The starting design was a nanobody directed at a DUF3846 domain-containing protein from Gemmiger.

Target sequence: MNQNEEIRVLYVQPGKYPEEIKIPNTLETFQKYVCGSIESVRLDRDAYIICNDEGKLLPLPPNRLYGPTDFFAGPFLICGDGGEDLISLTDSQITKLQNMRKNITHP

Starting nanobody: EVQLVESGGGLVQPGGSLRLSCAASGGDFDFGFMGWFRQAPGKEREFVAAIITSNGKTAYADSVKGRFTISADNSKNTAYLQMNSLKPEDTAVYYCAKLHILGPPDWGQGTLVTVSS

This is the structural model for those sequences.
Amino acid sequence: MNQNEEIRVLYVQPGKYPEEIKIPNTLETFQKYVCGSIESVRLDRDAYIICNDEGKLLPLPPNRLYGPTDFFAGPFLICGDGGEDLISLTDSQITKLQNMRKNITHP
Amino acid sequence: EVQLVESGGGLVQPGGSLRLSCAASGGDFDFGFMGWFRQAPGKEREFVAAIITSNGKTAYADSVKGRFTISADNSKNTAYLQMNSLKPEDTAVYYCAKLHILGPPDWGQGTLVTVSS
């Protein structure tokens, strides 16, 4: 575990503007931000969503729509896709995602 | 630009009912996922209810389950919150929000609900 390596991600809380934060690239940190066990969901070619895999069971409050008929529950993170690892989002990705006026869709 | 206009707030006795409306208009919008939140004085804004407008799937905060019902009329781009068995602790400003967009949620200006003898 590399304690010195942080990544730039978006932190999306229910009812709130996606916030750029820098966090350690560790499972423990991801679990802290999503309030439990994590699940990864592909957002697009270059990014993943890290979310709570049991959020509706807890329950956590509804956050954002996922496709036409489902939703993410609780806070989630958006991270860059580095292939084998999650990586920082680029400035361009952060700007695009923070201003996206569309719902998240299935890949 | 999207505009959300809440209405239906007011003063009501404990045990009473109110029906809130949230009309969405203007802009390029997808009326897909609507929610109600509330904020009491000195407290954080908290989730109340949400609805996916395409299939009617709902979610509620535990504190309002069985008393509040969210619904939507897609032909009018309007969400409703039927509030029954109201309690003094339901006193708050109620905000509707458009929640399906990844970017900033759109909020209404709020409507005050006061539950008092």

All structures and outcomes here were computed, and none came from an assay. Numbering is sequential along each chain, without an antibody scheme.

The nanobody's CDR3 lay across the target's Arg64, with Leu102 among hydrophobic side chains. CDR1, CDR2 and framework Phe47 covered the target from Pro61 to Phe71, while Pro104, Pro105 and Trp107 met its Gly15–Tyr17 loop. Each design was made from, and compared with, the best one so far, called the template.

## Design 1: Asn55Glu + Leu102Asn + Gly103Phe

The binder's Asn55 touched target Thr69, and Leu102 nestled among Val12, Phe76, Ile78, Leu97, Met100 and Ile104. The Gly103 backbone hydrogen-bonded to Arg64 and Met100. Predicted binding was far weaker, and no reliable complex emerged. A polar group in the hydrophobic pocket or a ring replacing glycine could each explain that.

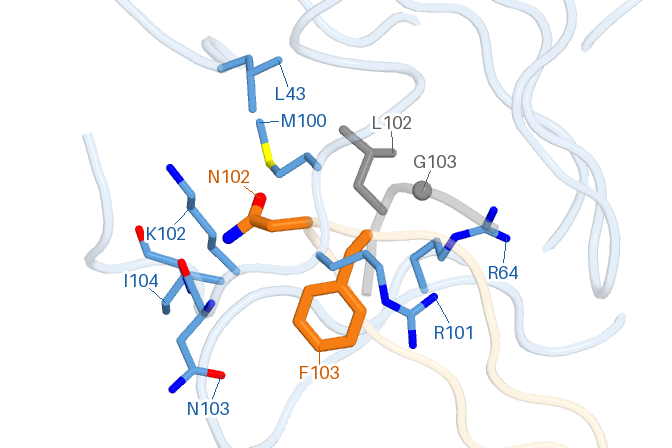
Leu102Asn and Gly103Phe near target Arg64, Met100 and Ile104, with old side chains gray, new ones orange and target residues blue. In every panel, a dashed line is a polar contact in that particular model; the description keeps to bonds found in a majority of the models.

## Design 2: Leu99Val + Ile101Leu + Leu102Gly

In CDR3, Leu99 grazed target Asn63 to Leu65, Ile101 touched Arg101 and bonded to Arg64 through its backbone, and Leu102 filled the pocket. The design ranked far lower, with its placement uncertain. Emptying the pocket seemed the likeliest cause, since the other mutations were conservative.

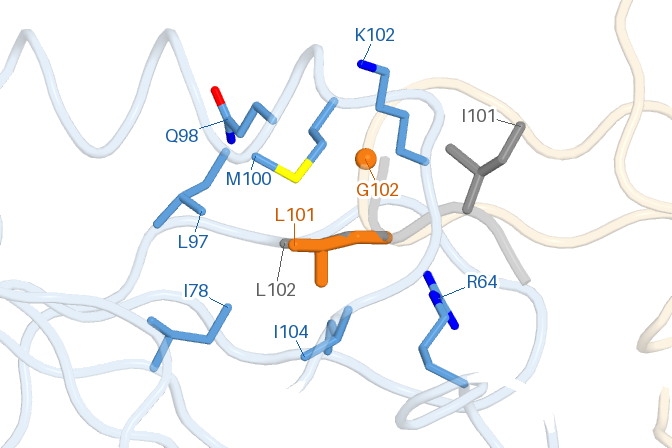
Leu102Gly and Ile101Leu beside target Arg64, Ile78, Leu97 and Met100.

## Design 3: Phe31Tyr + Phe33Leu + Ile101Lys

The binder's Phe31 had no steady partner, Phe33 lay on target Pro62, Arg64, Leu65 and Phe71, and Ile101 leaned on Arg101. The combination was predicted to be advantageous and became the template. Tyr31 reached Pro68, Leu33 kept Arg64 and Leu65, and Lys101 rested on Arg101 despite their like charges. The binder's Leu99 gained a backbone hydrogen bond with Leu65, perhaps because the smaller residue at 33 let CDR3 settle.

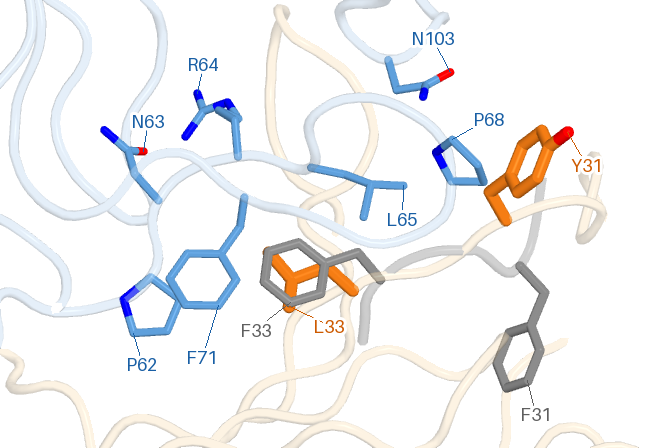
Phe33Leu and Phe31Tyr with target Pro62, Arg64, Leu65, Pro68 and Phe71.

## Design 4: Tyr31Ile + Gly103His

The template's Tyr31 touched target Pro68, and the Gly103 backbone bonded to Arg64 and Met100. Predicted affinity was far lower, and the nanobody found no convincing position. Histidine may have crowded the turn beside the pocket, though losing the tyrosine could also have mattered.

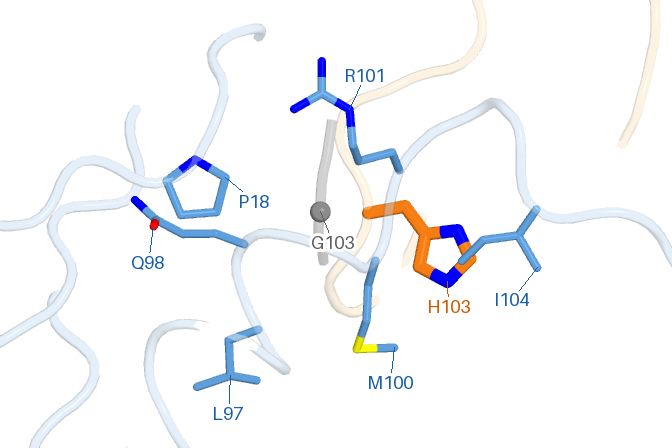
Gly103His near target Pro18, Leu97, Met100 and Arg101.

## Design 5: Leu33Phe + Leu102Ile + Gly103Ala

The binder's Leu33 lay on target Arg64 and Leu65, Leu102 occupied the pocket, and Gly103 bonded to Arg64 and Met100. This design was far inferior by the score. Phe33 added Pro62 and Phe71, but Ile102 kept only Leu97 and Met100 of the pocket lining. Backbone bonds to target Lys102 and Met100 disappeared, suggesting a poorly seated loop, though no single mutation could be blamed.

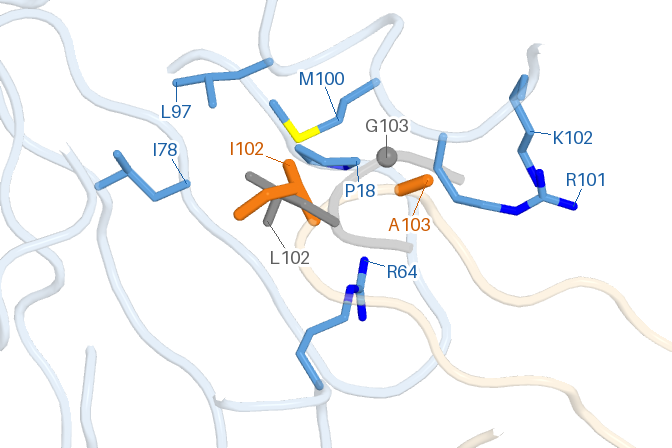
Leu102Ile and Gly103Ala among target Arg64, Ile78, Leu97, Met100 and Arg101.

## Design 6: Pro105Gln

Late in CDR3, Pro105 rested against target Gly15, Lys16 and Arg64. Predicted binding was stronger, and Gln105 was carried forward. It touched only Arg64; meanwhile the binder's Asn55 gained a hydrogen bond to the Thr69 backbone, and Lys101 eased away from the charge of Arg101. Removing proline's backbone constraint may have let the loop relax.

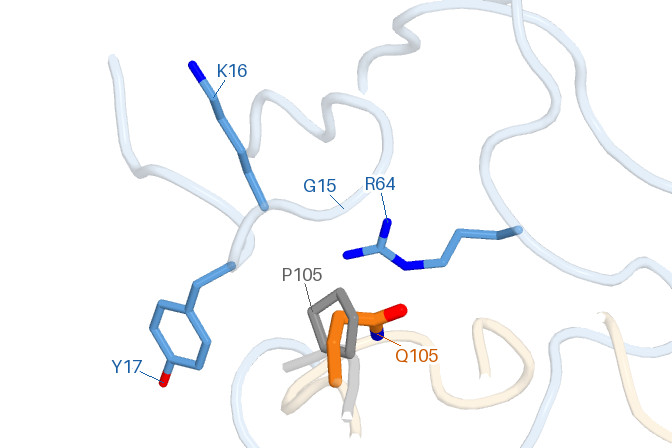
Pro105Gln beside target Gly15, Lys16, Tyr17 and Arg64.

## Design 7: Tyr31Asp + Lys101Ile

In this template, Tyr31 only brushed target Leu65, while Lys101 lay on Arg101 and bonded to Arg64 through its backbone. The pair was predicted to be tolerated, ranking about level, and was not kept. Ile101 preserved those interactions, and Asp31 formed a backbone hydrogen bond to target Asn103. Apparently neither the ring nor the positive charge was essential.

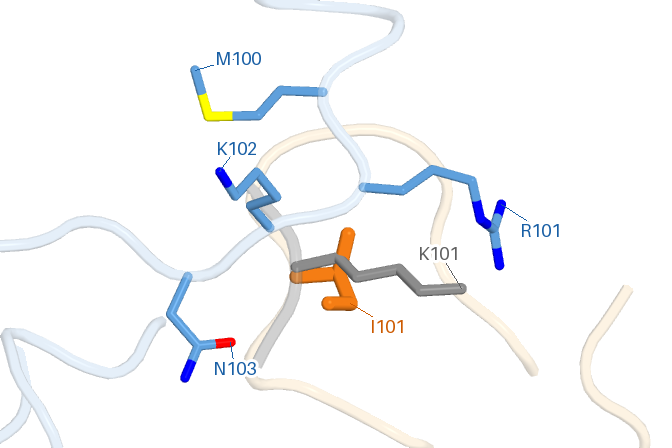
Lys101Ile alongside target Met100, Arg101, Lys102 and Asn103.

## Design 8: Leu33Phe

The template's Leu33 contacted target Pro62, Arg64 and Leu65. Restoring phenylalanine was predicted to be severely damaging. The ring kept those partners and added Phe71, so the contacts did not explain the loss, though crowding was possible. The result suggested that position 33 had contributed to both the gain in design 3 and the loss in design 5.

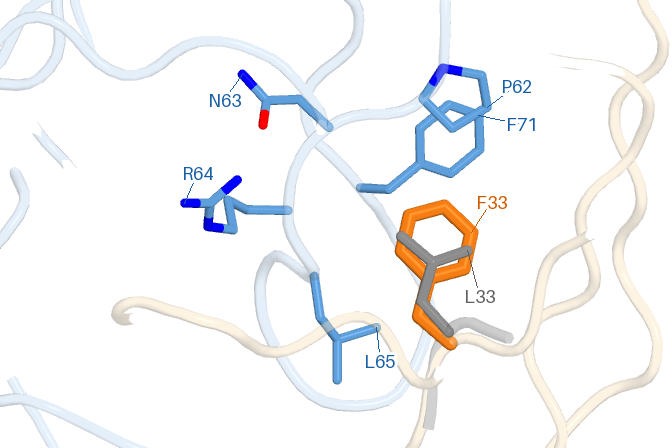
Leu33Phe against target Pro62, Arg64, Leu65 and Phe71.

## Design 9: Lys101Gly

The binder's Lys101 lay along target Arg101, its backbone bonded to Arg64. The mutant ranked lower. Gly101 kept that bond and added one to Asn103, but the packing on Arg101 vanished, and the binder's Leu102 switched its backbone pairing from Lys102 to Met100. A side chain here, whether lysine or isoleucine, probably helped hold the loop in register.

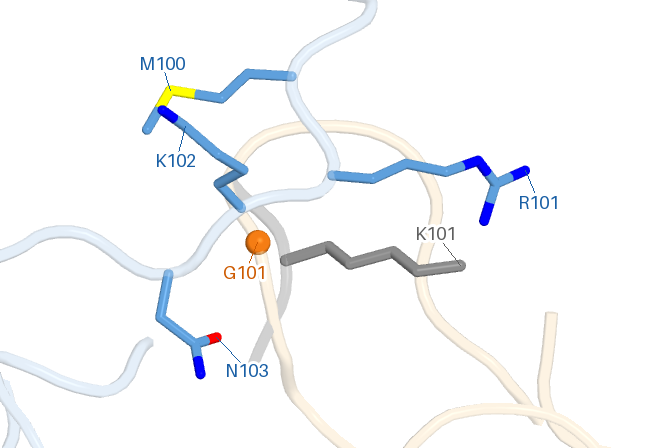
Lys101Gly next to target Met100, Arg101, Lys102 and Asn103.

## Design 10: Leu99Thr

The binder's Leu99 shared a backbone hydrogen bond with target Leu65. Predicted affinity was lower with threonine. Thr99 leaned on Arg64 instead, while Leu33 and Lys101 lost their hold on that arginine and His100 left Leu65. The shorter, β-branched side chain seemed to have shifted the base of CDR3.

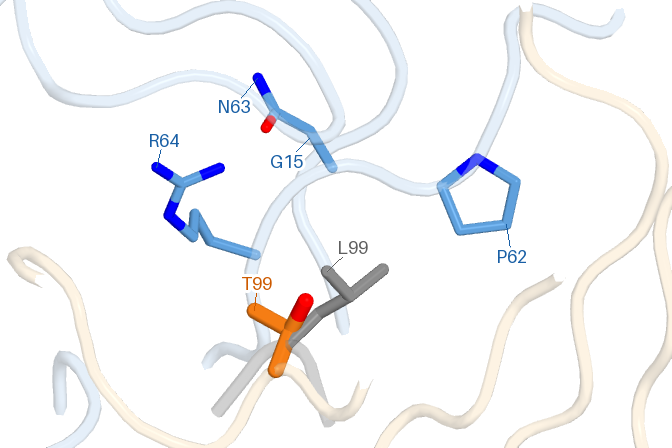
Leu99Thr near target Gly15, Pro62, Asn63 and Arg64.

## Design 11: Leu102Phe

The template's Leu102 filled the pocket, its backbone bonded to target Arg64 and Lys102. Predicted binding was far weaker, leaving no trustworthy model of the complex. This lone mutation showed that hydrophobicity was not enough; the ring was probably too large or rigid for the cavity.

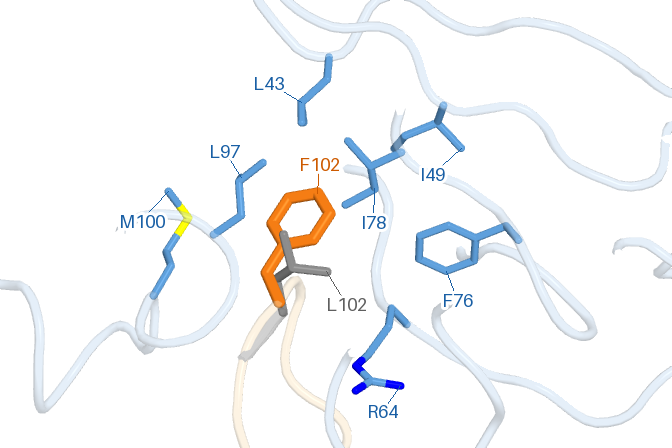
Leu102Phe among target Phe76, Ile78, Leu97 and Met100.

## Design 12: Tyr31Leu + Ile52Tyr

The binder's Tyr31 skimmed target Leu65, and Ile52 sat against Leu65, Thr69, Asp70 and Phe71. The design ranked far lower and could not be placed with confidence. Since position 31 had accepted aspartate in design 7, excess bulk at 52 was the more plausible cause.

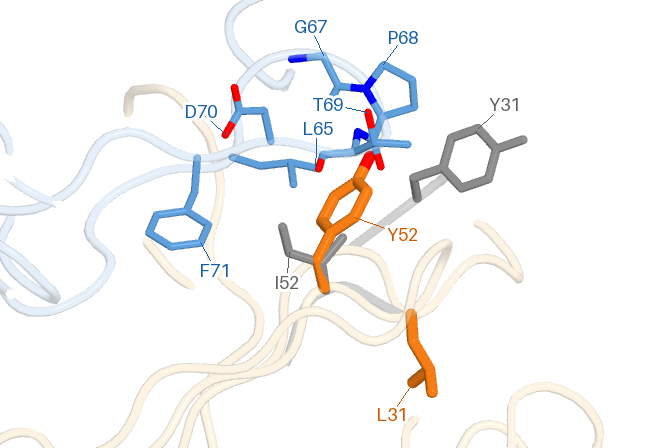
Ile52Tyr and Tyr31Leu, laid onto the template's pose, near target Leu65, Pro68, Thr69 and Phe71.

## Design 13: Ile52Leu + His100Asp

The binder's Ile52 touched target Leu65, Thr69, Asp70 and Phe71, and His100 touched Leu65. Predicted affinity was far higher, making this the new template. Leu52 kept Thr69 and Asp70, Asp100 stayed on Leu65, and Tyr31 and Phe37 picked up Thr69 and Gly15, respectively. CDR2 actually lost hydrogen bonds to the target backbone. Aspartate may have suited the nearby basic residues, but it formed no salt bridge, and neither mutation was tested alone.

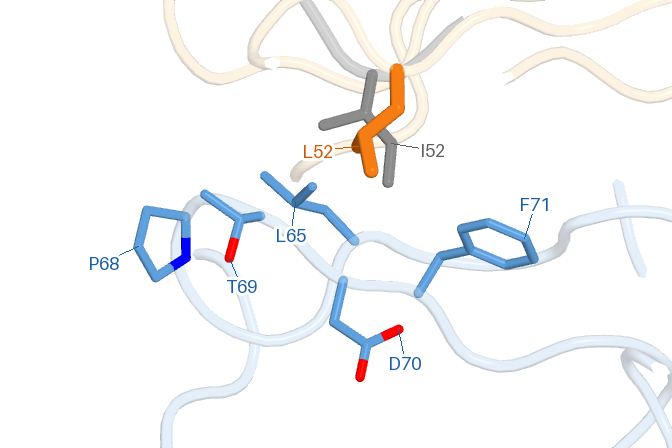
Ile52Leu beside target Leu65, Thr69, Asp70 and Phe71.

## Design 14: Tyr31Thr + Leu52Ile + Lys101Arg

The template's Tyr31 lay on target Pro68 and Thr69, Leu52 on Thr69 and Asp70, and Lys101 on Arg101. The variant was inferior by the score. Thr31 merely grazed Leu65, the new arginine behaved much like lysine, and Ile52 regained Phe71. The CDR2 hydrogen bonds returned without rescuing it, so the lost tyrosine packing or the branching at 52 may have counted for more.

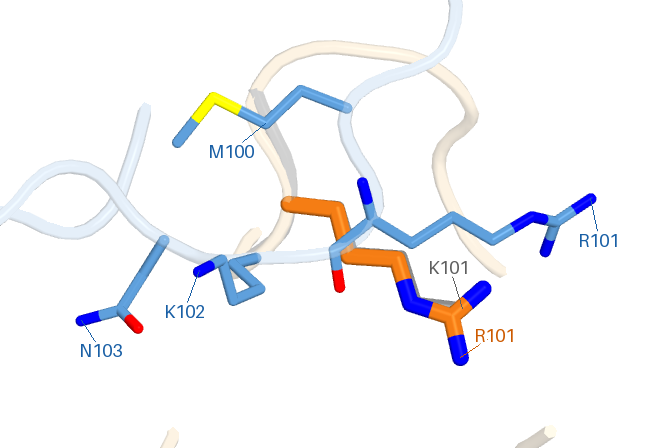
Binder mutation Lys101Arg beside target Met100, Arg101, Lys102 and Asn103.

## Design 15: Leu52Tyr + Ser54Thr

In CDR2, Leu52 contacted target Thr69 and Asp70, while Ser54 hardly reached Pro68 and Thr69. The pair was predicted to be highly damaging, and no dependable binding mode was found. Tyrosine at 52 was shared with design 12, strengthening the suspicion that it did not fit.

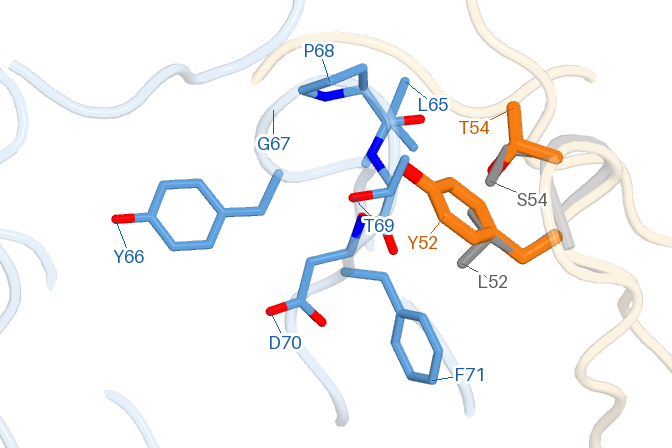
Leu52Tyr and Ser54Thr, laid onto the template's pose, along target Leu65 to Phe71.

## Design 16: Leu52Gln + Asp100Met + Lys101Glu

The binder's Leu52 rested on target Thr69 and Asp70, Asp100 on Leu65, and Lys101 close to the like-charged Arg101. The design ranked far lower. Yet Glu101 formed a salt bridge with Arg101, Gln52 hydrogen-bonded to the Thr69 backbone, and Met100 stayed on Leu65. These exposed polar bonds perhaps could not repay the loss of Leu52 and Asp100, or of Tyr31's contact with Thr69.

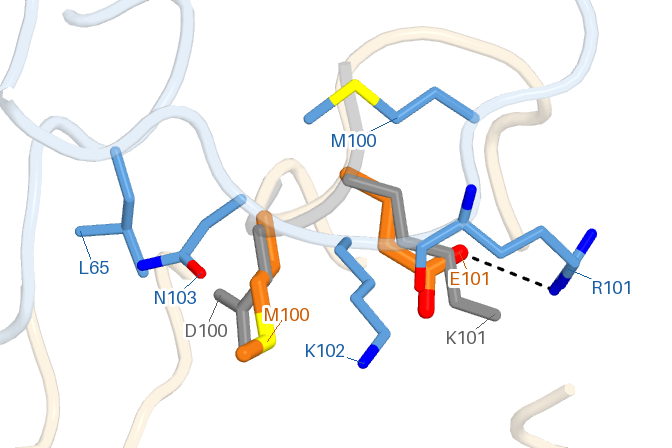
Lys101Glu and Asp100Met near target Leu65, Arg101 and Lys102.

## What the target wants

Design 13 was the best overall, ranking far above the start with a confidently predicted interface. It carried Phe31Tyr + Phe33Leu + Ile52Leu + His100Asp + Ile101Lys + Pro105Gln.

Final nanobody: EVQLVESGGGLVQPGGSLRLSCAASGGDFDYGLMGWFRQAPGKEREFVAAILTSNGKTAYADSVKGRFTISADNSKNTAYLQMNSLKPEDTAVYYCAKLDKLGPQDWGQGTLVTVSS

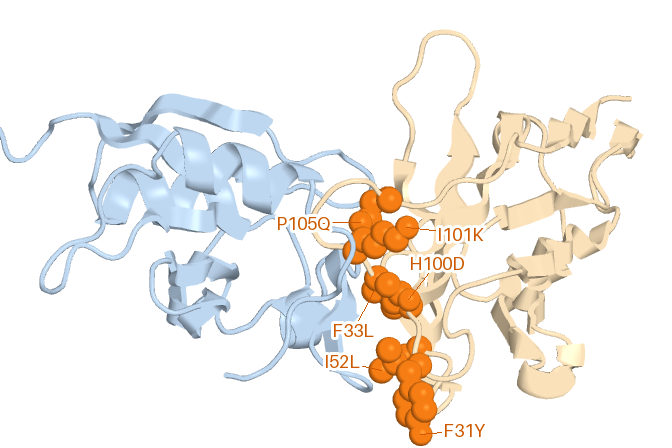
The final complex, with the target pale blue, the binder pale orange and side chains that differ from the start as orange spheres.

The predictions favored leucine at binder position 102, in the pocket formed by target Val12, Phe76, Ile78, Leu97, Met100 and Ile104. Around it, they favored a CDR3 able to bond through its backbone to Leu65, Arg64, Met100 and Lys102. That meant leucine at 99, a side chain at 101 (not necessarily charged), glutamine over proline at 105, and probably glycine at 103, which was never varied alone.

Over the target's Pro62–Phe71 surface, they favored moderately sized aliphatic residues: Leu33, and Leu52 together with Asp100. Position 31 was more permissive, although tyrosine packed on Pro68 and Thr69 in the best design.

The predictions argued against aromatic rings at 33 and 102 and, less directly, at 52 and 103. They also argued against giving up favored residues for an extra contact or salt bridge, since several designs gained those and still ranked lower.